# A nanobody against a DUF5666 domain-containing protein

The surface this nanobody covers is a patch of strands, loops and a short helical stretch, where glutamates and lysines lie among aromatic and aliphatic side chains. It belongs to a DUF5666 domain-containing protein from the Bacteroidota/Chlorobiota group. Nothing here is measured: both structures and binding outcomes are computational predictions.

Target sequence: MKNTLLIALLTSLLIAFTSCGHQTDAVESGTYDGTVKEVEAEKSEIYVETKDGKTLELYFIEKTRLTKNGEVVEFSALKEGQKVTVKVEKVGKRLDPLKVQIKE

Starting nanobody (VHH): QVQLQESGGGLVQAGGSLRLSCAASGRIDYLIFRGWYRQAPGKEREFVATISVMGVTTYADSVKGRFTISRDNAKNTVYLQMNSLKPEDTAVYYCAAQELRGRGGSFGGVSTVAYWGQGTQVTVSS

The predicted pose of the binder on its target:
């Protein structure tokens, strides 16, 4: 998104940059194993680093299921460092988590 | 694609309580937040409260401790319980919903809202 940032600067922006300092990756729809890199509870958002080194930014949507040991759990069960399996759907540039399974 | 319908507004005396309801219908599966905003006469629409899909709540400072947002997933309905009402709470209250439009973004501001209800009047008399 380099060109998008340059265009925004020319329009004399001062909405505070949403400081997503995270580098995130686009992936195809599918299931990925990874580790929770960051949890932003107020946004119901996690960053997951996949085994092949990609960083997925995942915002929970109404249909997202969060489980641990096969049981639905509260969002507060997500912690940085946990191993997860995530099933995602790519919708344009967005990744929608359909399932998030906490493994350990 | 999402319709939001508020109910529960009305006239109440200061110190009283009201409960607002907002039923959602349509393509709700992709919503990330629902919330309440309000607009008093002559003022800009302002944030009141939000609730995420996983139940995390956030409140404006002016309503903390008095208002509670909650959700009933079976009815696809979000509520705003308003206690200890003050004349300053007089406003049209709008139900709102946000849907993420790409990767990342801001949350909670009026400009981030994708769907609005028609609004319900709350009037708090002295």
């Amino acid at each position: 998104m380099k060109n998008t940032l340059l265009i925004a600067l020319l329009t004399s922006l001062l909405i505070a940059f949403t400081s997503c300092g995270h580098q995130t990756d686009a992936v195809e729809s599918g299931t990925y194993d990874g580790t929770v890199k960051e949890v932003e509870a107020e946004k119901s958002e996690i960053y997951v680093e996949t085994k092949d080194g990609k960083t997925l930014e995942l915002y929970f949507i109404e249909k997202t299921r969060l489980t641990k040991n096969g049981e639905v759990v509260e969002f507060s069960a997500l912690k940085e460092g946990q191993k997860v399996t995530v099933k995602v759907e790519k919708v344009g540039k967005r990744l929608d988590p359909l399932k998030v399974q906490i493994k350990e | 694609q999402v319709q939001l319908q508020e109910s529960g507004g009305g006239l109440v005396q200061a110190g009283g309580s009201l409960r607002l309801s907002c039923a959602a219908s349509g393509r709700i599966d992709y919503l990330i937040f629902r919330g309440w905003y309000r607009q008093a006469p002559g003022k800009e629409r302002e944030f009141v409260a939000t609730i995420s899909v996983m139940g995390v709540t956030t409140y404006a400072d002016s309503v903390k401790g008095r208002f509670t947002i909650s959700r009933d997933n079976a009815k696809n309905t979000v509520y705003l319980q308003m206690n200890s009402l003050k004349p300053e709470d007089t406003a049209v209250y709008y139900c709102a919903a946000q849907e993420l439009r790409g990767r990342g973004g801001s949350f909670g501001g009026v400009s981030t809202v994708a769907y609005w209800g028609q609004g319900t009047q709350v009037t708090v008399s002295s």

Numbering is sequential along each chain and follows no antibody scheme. At the start, the binder's CDR1 runs along target I61, E62 and K63, CDR2 covers target S44 and F60, and CDR3 reaches target Y59 and R94. Each trial edits the binder in the current lead, meaning the best design so far, and is compared with it.

## The CDR1 edge and neighboring loops

Trial 1 is L31I/R103D. According to the prediction, the pair makes the binder worse at holding the target. In the current lead, L31 in CDR1 hydrogen-bonds backbone to backbone with target E62, while R103 in CDR3 bonds to the backbone of target T24 and D25 and rests against K93. The variant cannot be placed reliably on the target, and the loss cannot be assigned to either edit.

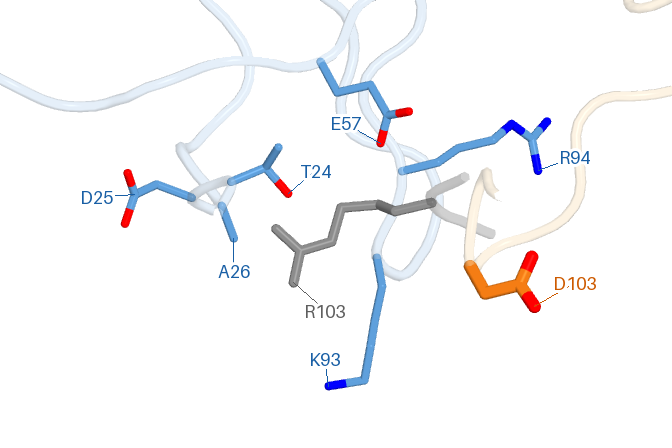
R103D near target T24, D25 and K93, with the old side chain gray, the new one orange and target residues blue. Only one of the repeated predictions is pictured each time, with dashes for its possible hydrogen bonds; the text follows the consensus of the predictions, so the two can differ.

Trial 2 is Y30W/R103Q, which makes for a worse predicted binder against the target. Y30 in CDR1 lies against target I61 and K63 and hydrogen-bonds to K63. Tryptophan is bulkier and lacks the hydroxyl, while glutamine at 103 gives up arginine's charge and some reach. Either could matter, but the model offers no dependable complex to inspect.

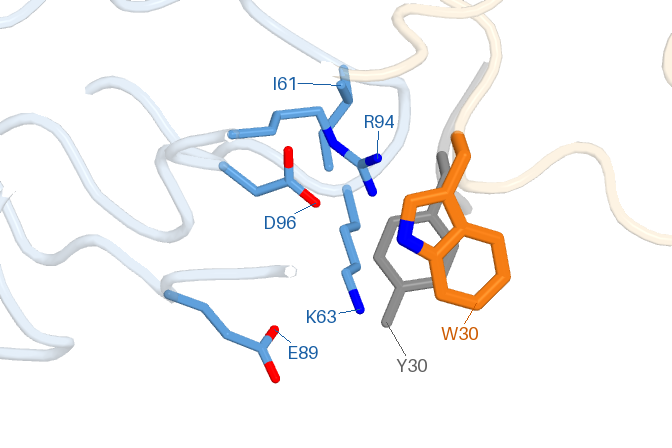
Y30W with target I61, K63, E89, R94 and D96.

Trial 3 is Y30W/S52L. It seems from the model that this pair, placed in the current lead, is unfavorable to binding. S52 in CDR2 hydrogen-bonds to target S44, which a leucine side chain cannot do. That gives a possible cause besides the larger ring at 30, though the variant's placement is too uncertain to check either.

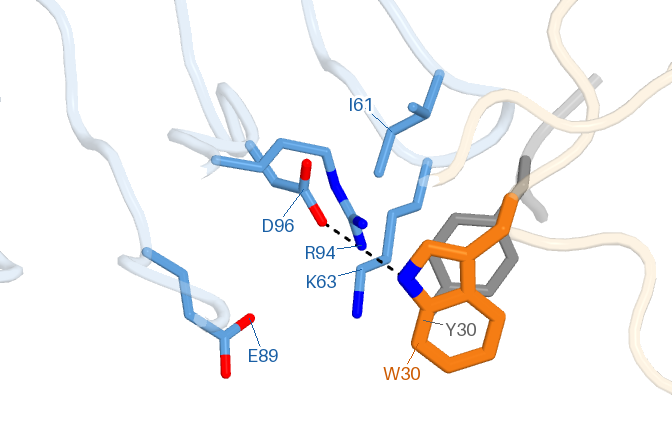
The Y30W site, shown among target I61, K63 and R94.

Trial 4 puts L31I alone on the binder: predicted binding is down against the current lead. L31 meets target E62 through its backbone, which isoleucine also has. Branching next to the backbone may change the shape the loop prefers, an inference with no trustworthy pose behind it. This edit could account for trial 1 by itself.

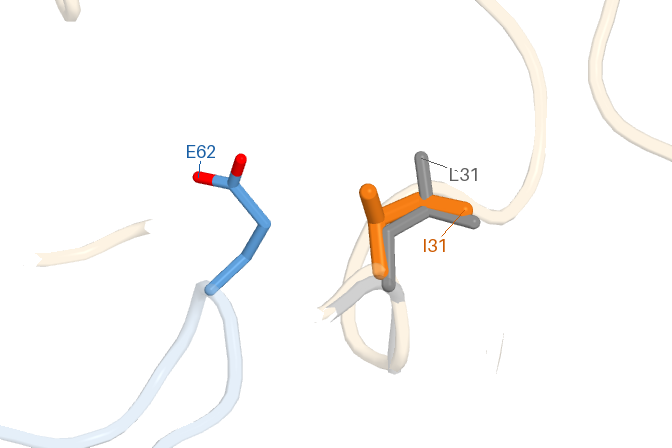
L31I beside target E62.

Trial 5 is G102P, and honestly, the modelled mutant looks like a step backward. G102 in CDR3 only grazes target R94, so little direct contact is at stake. Proline restricts a backbone that glycine leaves free and may bend the loop unfavorably. No clear binding arrangement emerges.

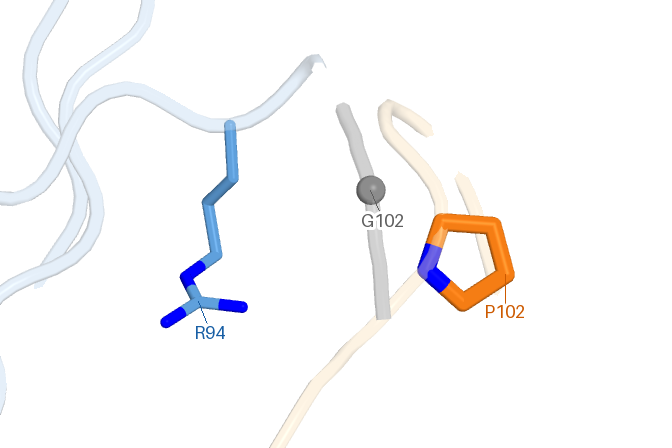
G102P near target R94, with the variant laid onto the earlier design's pose.

Trial 6 is D29H/V56L, predicted to weaken the binder's hold. D29 in CDR1 pairs its backbone with target E62 and K63 and leans on K63, while V56 in CDR2 touches target A41. Histidine removes a negative charge beside a lysine, and leucine adds bulk by the helix. Either might be costly, but the new contacts are unresolved.

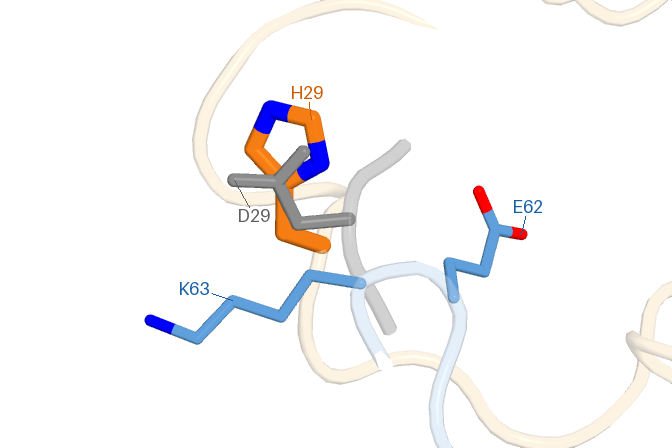
D29H beside target E62 and K63.

## Around target K43, Y59 and E62

Trial 7 is F33L, which makes for an essentially unchanged binder in the prediction. F33 in CDR1 rests on target K43. Leucine finds no lasting contact, while neighboring binder I32 gains one with target Y59. The ring appears dispensable, or its loss is offset. The edit is not kept.

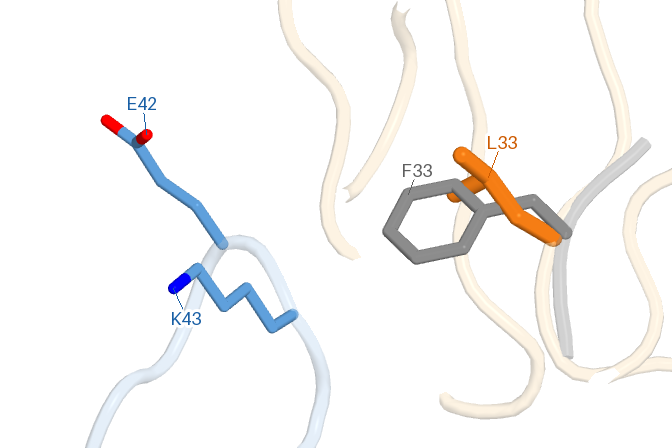
F33L with target E42 and K43.

Trial 8 is R34K, which seems unfavorable to computed binding when placed in the current lead. R34 in CDR1 forms a salt bridge with target E62. Lysine keeps the charge but is shorter and has fewer ways to hydrogen-bond, so it may reach the glutamate less easily in this setting. The model leaves the variant's position in doubt.

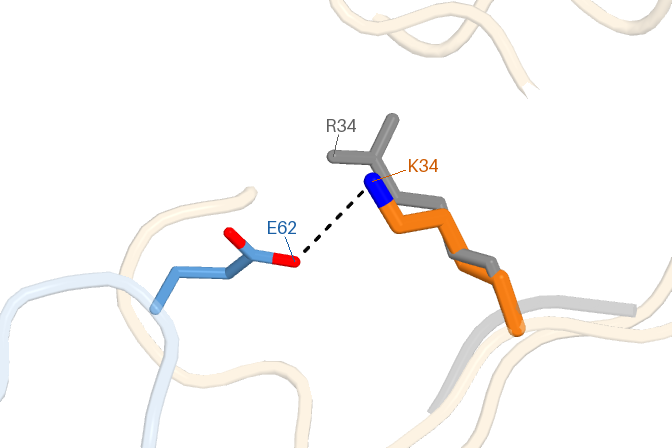
R34K beside target E62.

Trial 9 puts Y30L/L100M on the binder: modelled binding is down. Leucine at 30 lacks the ring and hydroxyl that tyrosine presents to target I61 and K63. L100 in CDR3 sits against target Y59 and R94, with a backbone hydrogen bond to R94, and methionine is a more flexible substitute. Without a credible pose or the single edits, their effects cannot be separated.

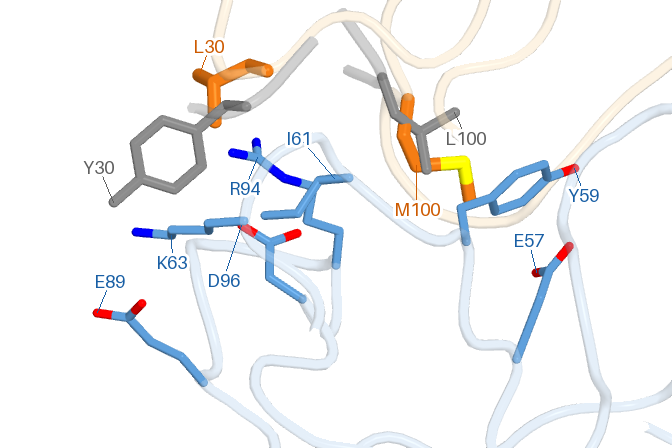
Y30L/L100M with target Y59, I61, K63 and R94.

Trial 10 is G105Y, and the prediction looks like a wash. G105 in CDR3 brushes target Y59, and even tyrosine only skims K43 and Y59. Binder R103 meanwhile loses its bond to the backbone of target T24. The added ring apparently finds little to grip, and it is not kept.

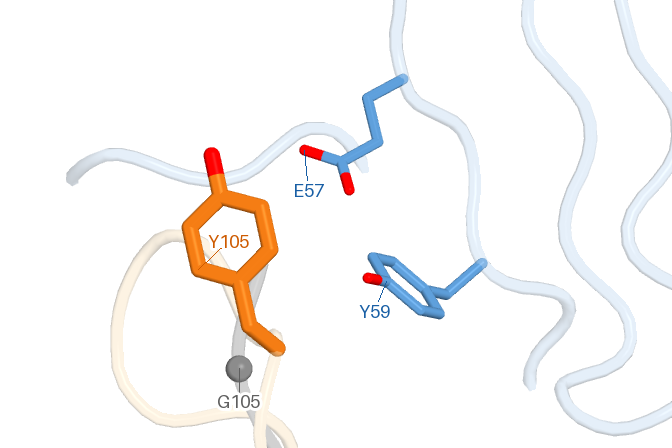
G105Y near target E57 and Y59.

Trial 11 is L31I/G102S. According to the prediction, it leaves the binder worse at holding the target. The original residues supply a backbone bond to target E62 and a glancing touch on R94, and the variant has no well-defined docking. Since L31I is unfavorable alone, this says little about serine at 102. The starting design is still the current lead.

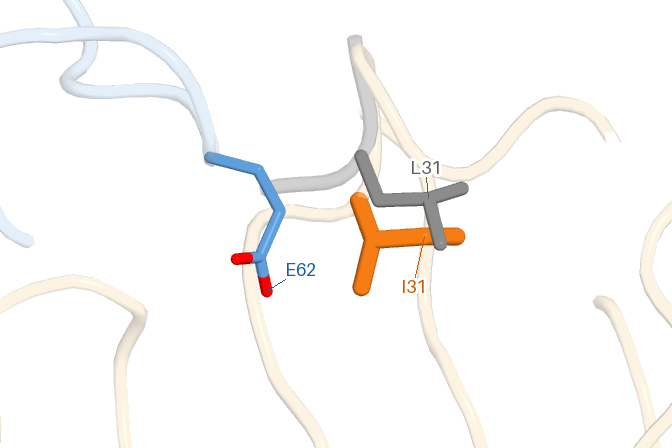
The L31I site and target E62.

## Target E42 to S44 and the R94 strand

Trial 12 is R34K/S52T, which makes for a better predicted binder against the target. K34 keeps the salt bridge to target E62. T52 keeps serine's hydrogen bond to target S44 and, with its extra methyl group, also nestles against K43 and S44. Elsewhere, binder I32 meets target Y59, binder E99 forms a salt bridge with target R94, binder V56 shifts from target A41 to E42, and binder Y30 loses its packing with target I61.

Because R34K alone fares worse, S52T makes the difference when lysine is present, perhaps by adding packing while preserving the hydroxyl that leucine lacks. Whether lysine contributes anything alongside threonine is untested. Both edits enter the current lead.

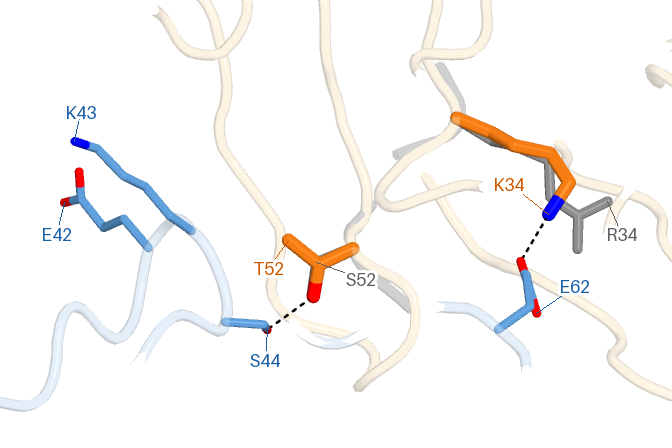
R34K/S52T with target E42, K43, S44 and E62.

Trial 13 is V56G/L100N. Placed in the current lead, it seems favorable to predicted binding. Glycine at 56 trades packing against target E42 for faint contact with A41, E42 and S44. Nearby, binder T52 gains a hydrogen bond to the backbone of target E42, and binder M54 a backbone bond to target S44, as though CDR2 can settle closer.

At 100, leucine's packing with target Y59 and backbone bond to R94 give way to an asparagine that lies against R94 and hydrogen-bonds to D96 and the L95 backbone. An amide plausibly suits this charged strand. Binder Y30 also regains target I61. Both edits are carried forward, and neither can take sole credit.

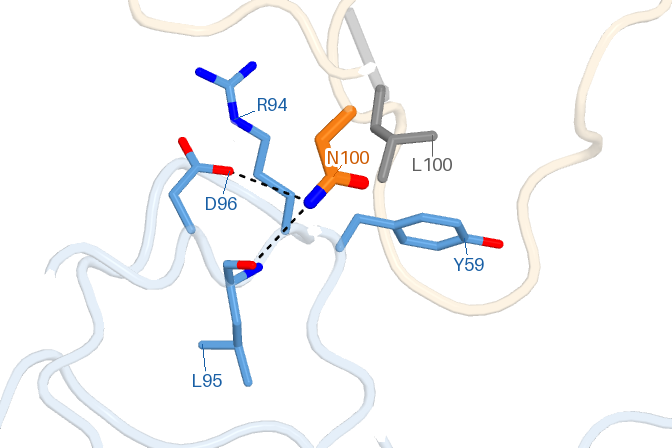
L100N with target Y59, R94, L95 and D96.

## The CDR1 and CDR3 flanks

Trial 14 puts L31I on this updated binder: predicted binding is down against the current lead. Isoleucine retains the backbone bond to target E62, so the local contact does not explain the result. Binder N100 loses its bond to the backbone of target L95, but that need not be the cause. Leucine stays.

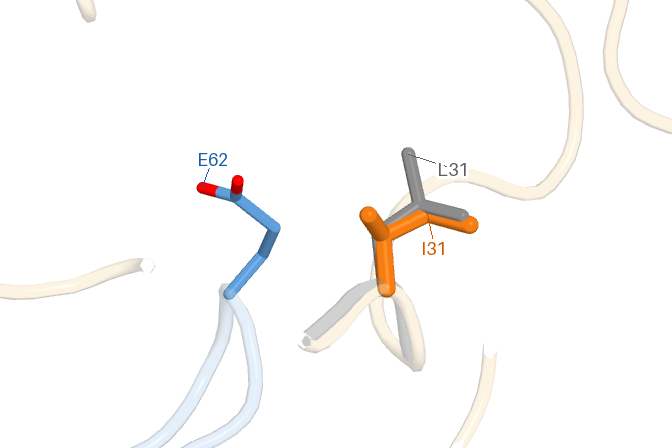
L31I next to target E62.

Trial 15 is R103D alone, and the modelled mutant looks like an improvement. R103 bonds to the backbone of target T24 and rests on D25, whereas aspartate has no persistent target contact. Binder N100 gains a backbone bond to target R94 and loses its bonds to L95 and D96.

These contacts do not readily explain the gain. Possibly CDR3 sits more comfortably when released, or a negative charge suits the vicinity of target K93 and R94. The result also suggests that L31I is the liability in trial 1, although the backgrounds differ. R103D joins the current lead.

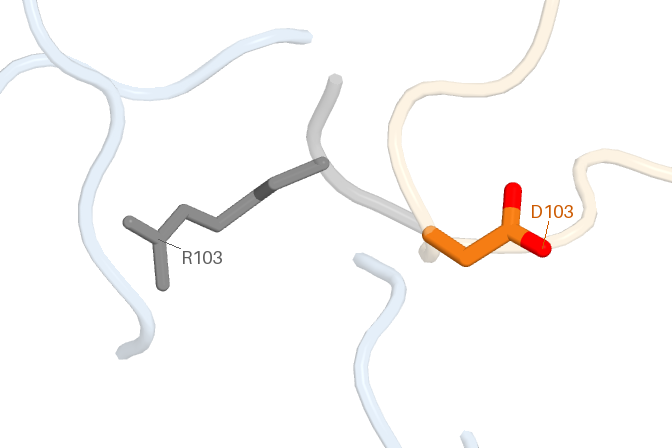
R103D with the old binder laid onto the new pose and no target residue close enough to draw.

Trial 16 is Y30G. According to the prediction, it makes the binder far worse at holding the target. Tyrosine's packing against target I61 and K63 and its hydrogen bond to K63 disappear, leaving a marginal touch on I61. Binder N100 recovers its bond to the backbone of target L95, which does not compensate. The lost ring is a likely cause, and glycine may also loosen CDR1. The edit is dropped.

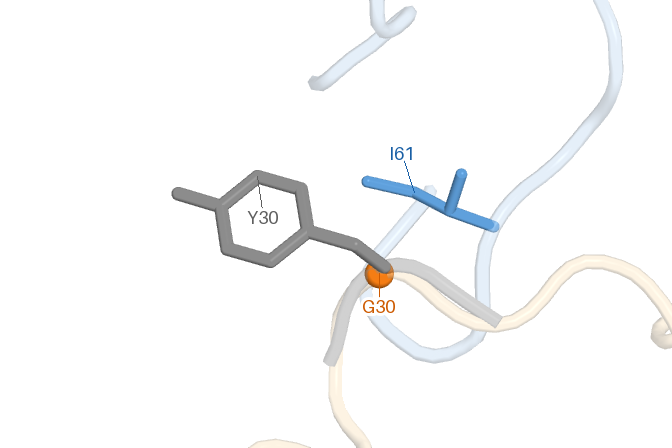
Y30G near target I61, with the old binder laid onto the new pose.

## The whole interface

The best design is the one from trial 15, carrying R34K/S52T/V56G/L100N/R103D. It is predicted to bind far better than the start, and its interface is modelled with confidence.

Final sequence: QVQLQESGGGLVQAGGSLRLSCAASGRIDYLIFKGWYRQAPGKEREFVATITVMGGTTYADSVKGRFTISRDNAKNTVYLQMNSLKPEDTAVYYCAAQENRGDGGSFGGVSTVAYWGQGTQVTVSS

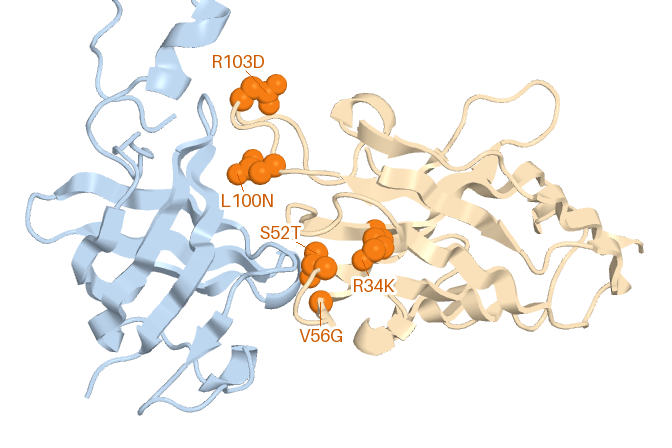
The whole final complex, with the target pale blue, the binder pale orange and side chains that differ from the start as orange spheres.

## What this target wants from a binder

Along the target's I61 to K63 loop, the predictions favor backbone pairing through binder D29 and L31, with tyrosine at 30 and leucine at 31. Target E62 is met by positive side chains at binder 34 and framework position 71. Lysine at 34 is supported only together with T52.

In CDR2, they favor threonine at 52, which both hydrogen-bonds and packs at target E42 to S44. Hydrophobic binder V53 and M54, never varied, cover target F60, with M54 also reaching F75. Glycine at 56 and asparagine at 100 are favored as a pair. In CDR3, E99 and N100 engage target R94, and F107 lies across target K43 and Y59. Binder position 103 does better in this setting as an unengaged aspartate than as a contacting arginine.

The predictions argue most strongly against stripping the side chain from binder Y30, and also against isoleucine at 31 and proline at 102. Tryptophan or leucine at 30 and leucine at 52 are suspect, but are tested only in pairs. A ring at 33 or 105 makes little predicted difference.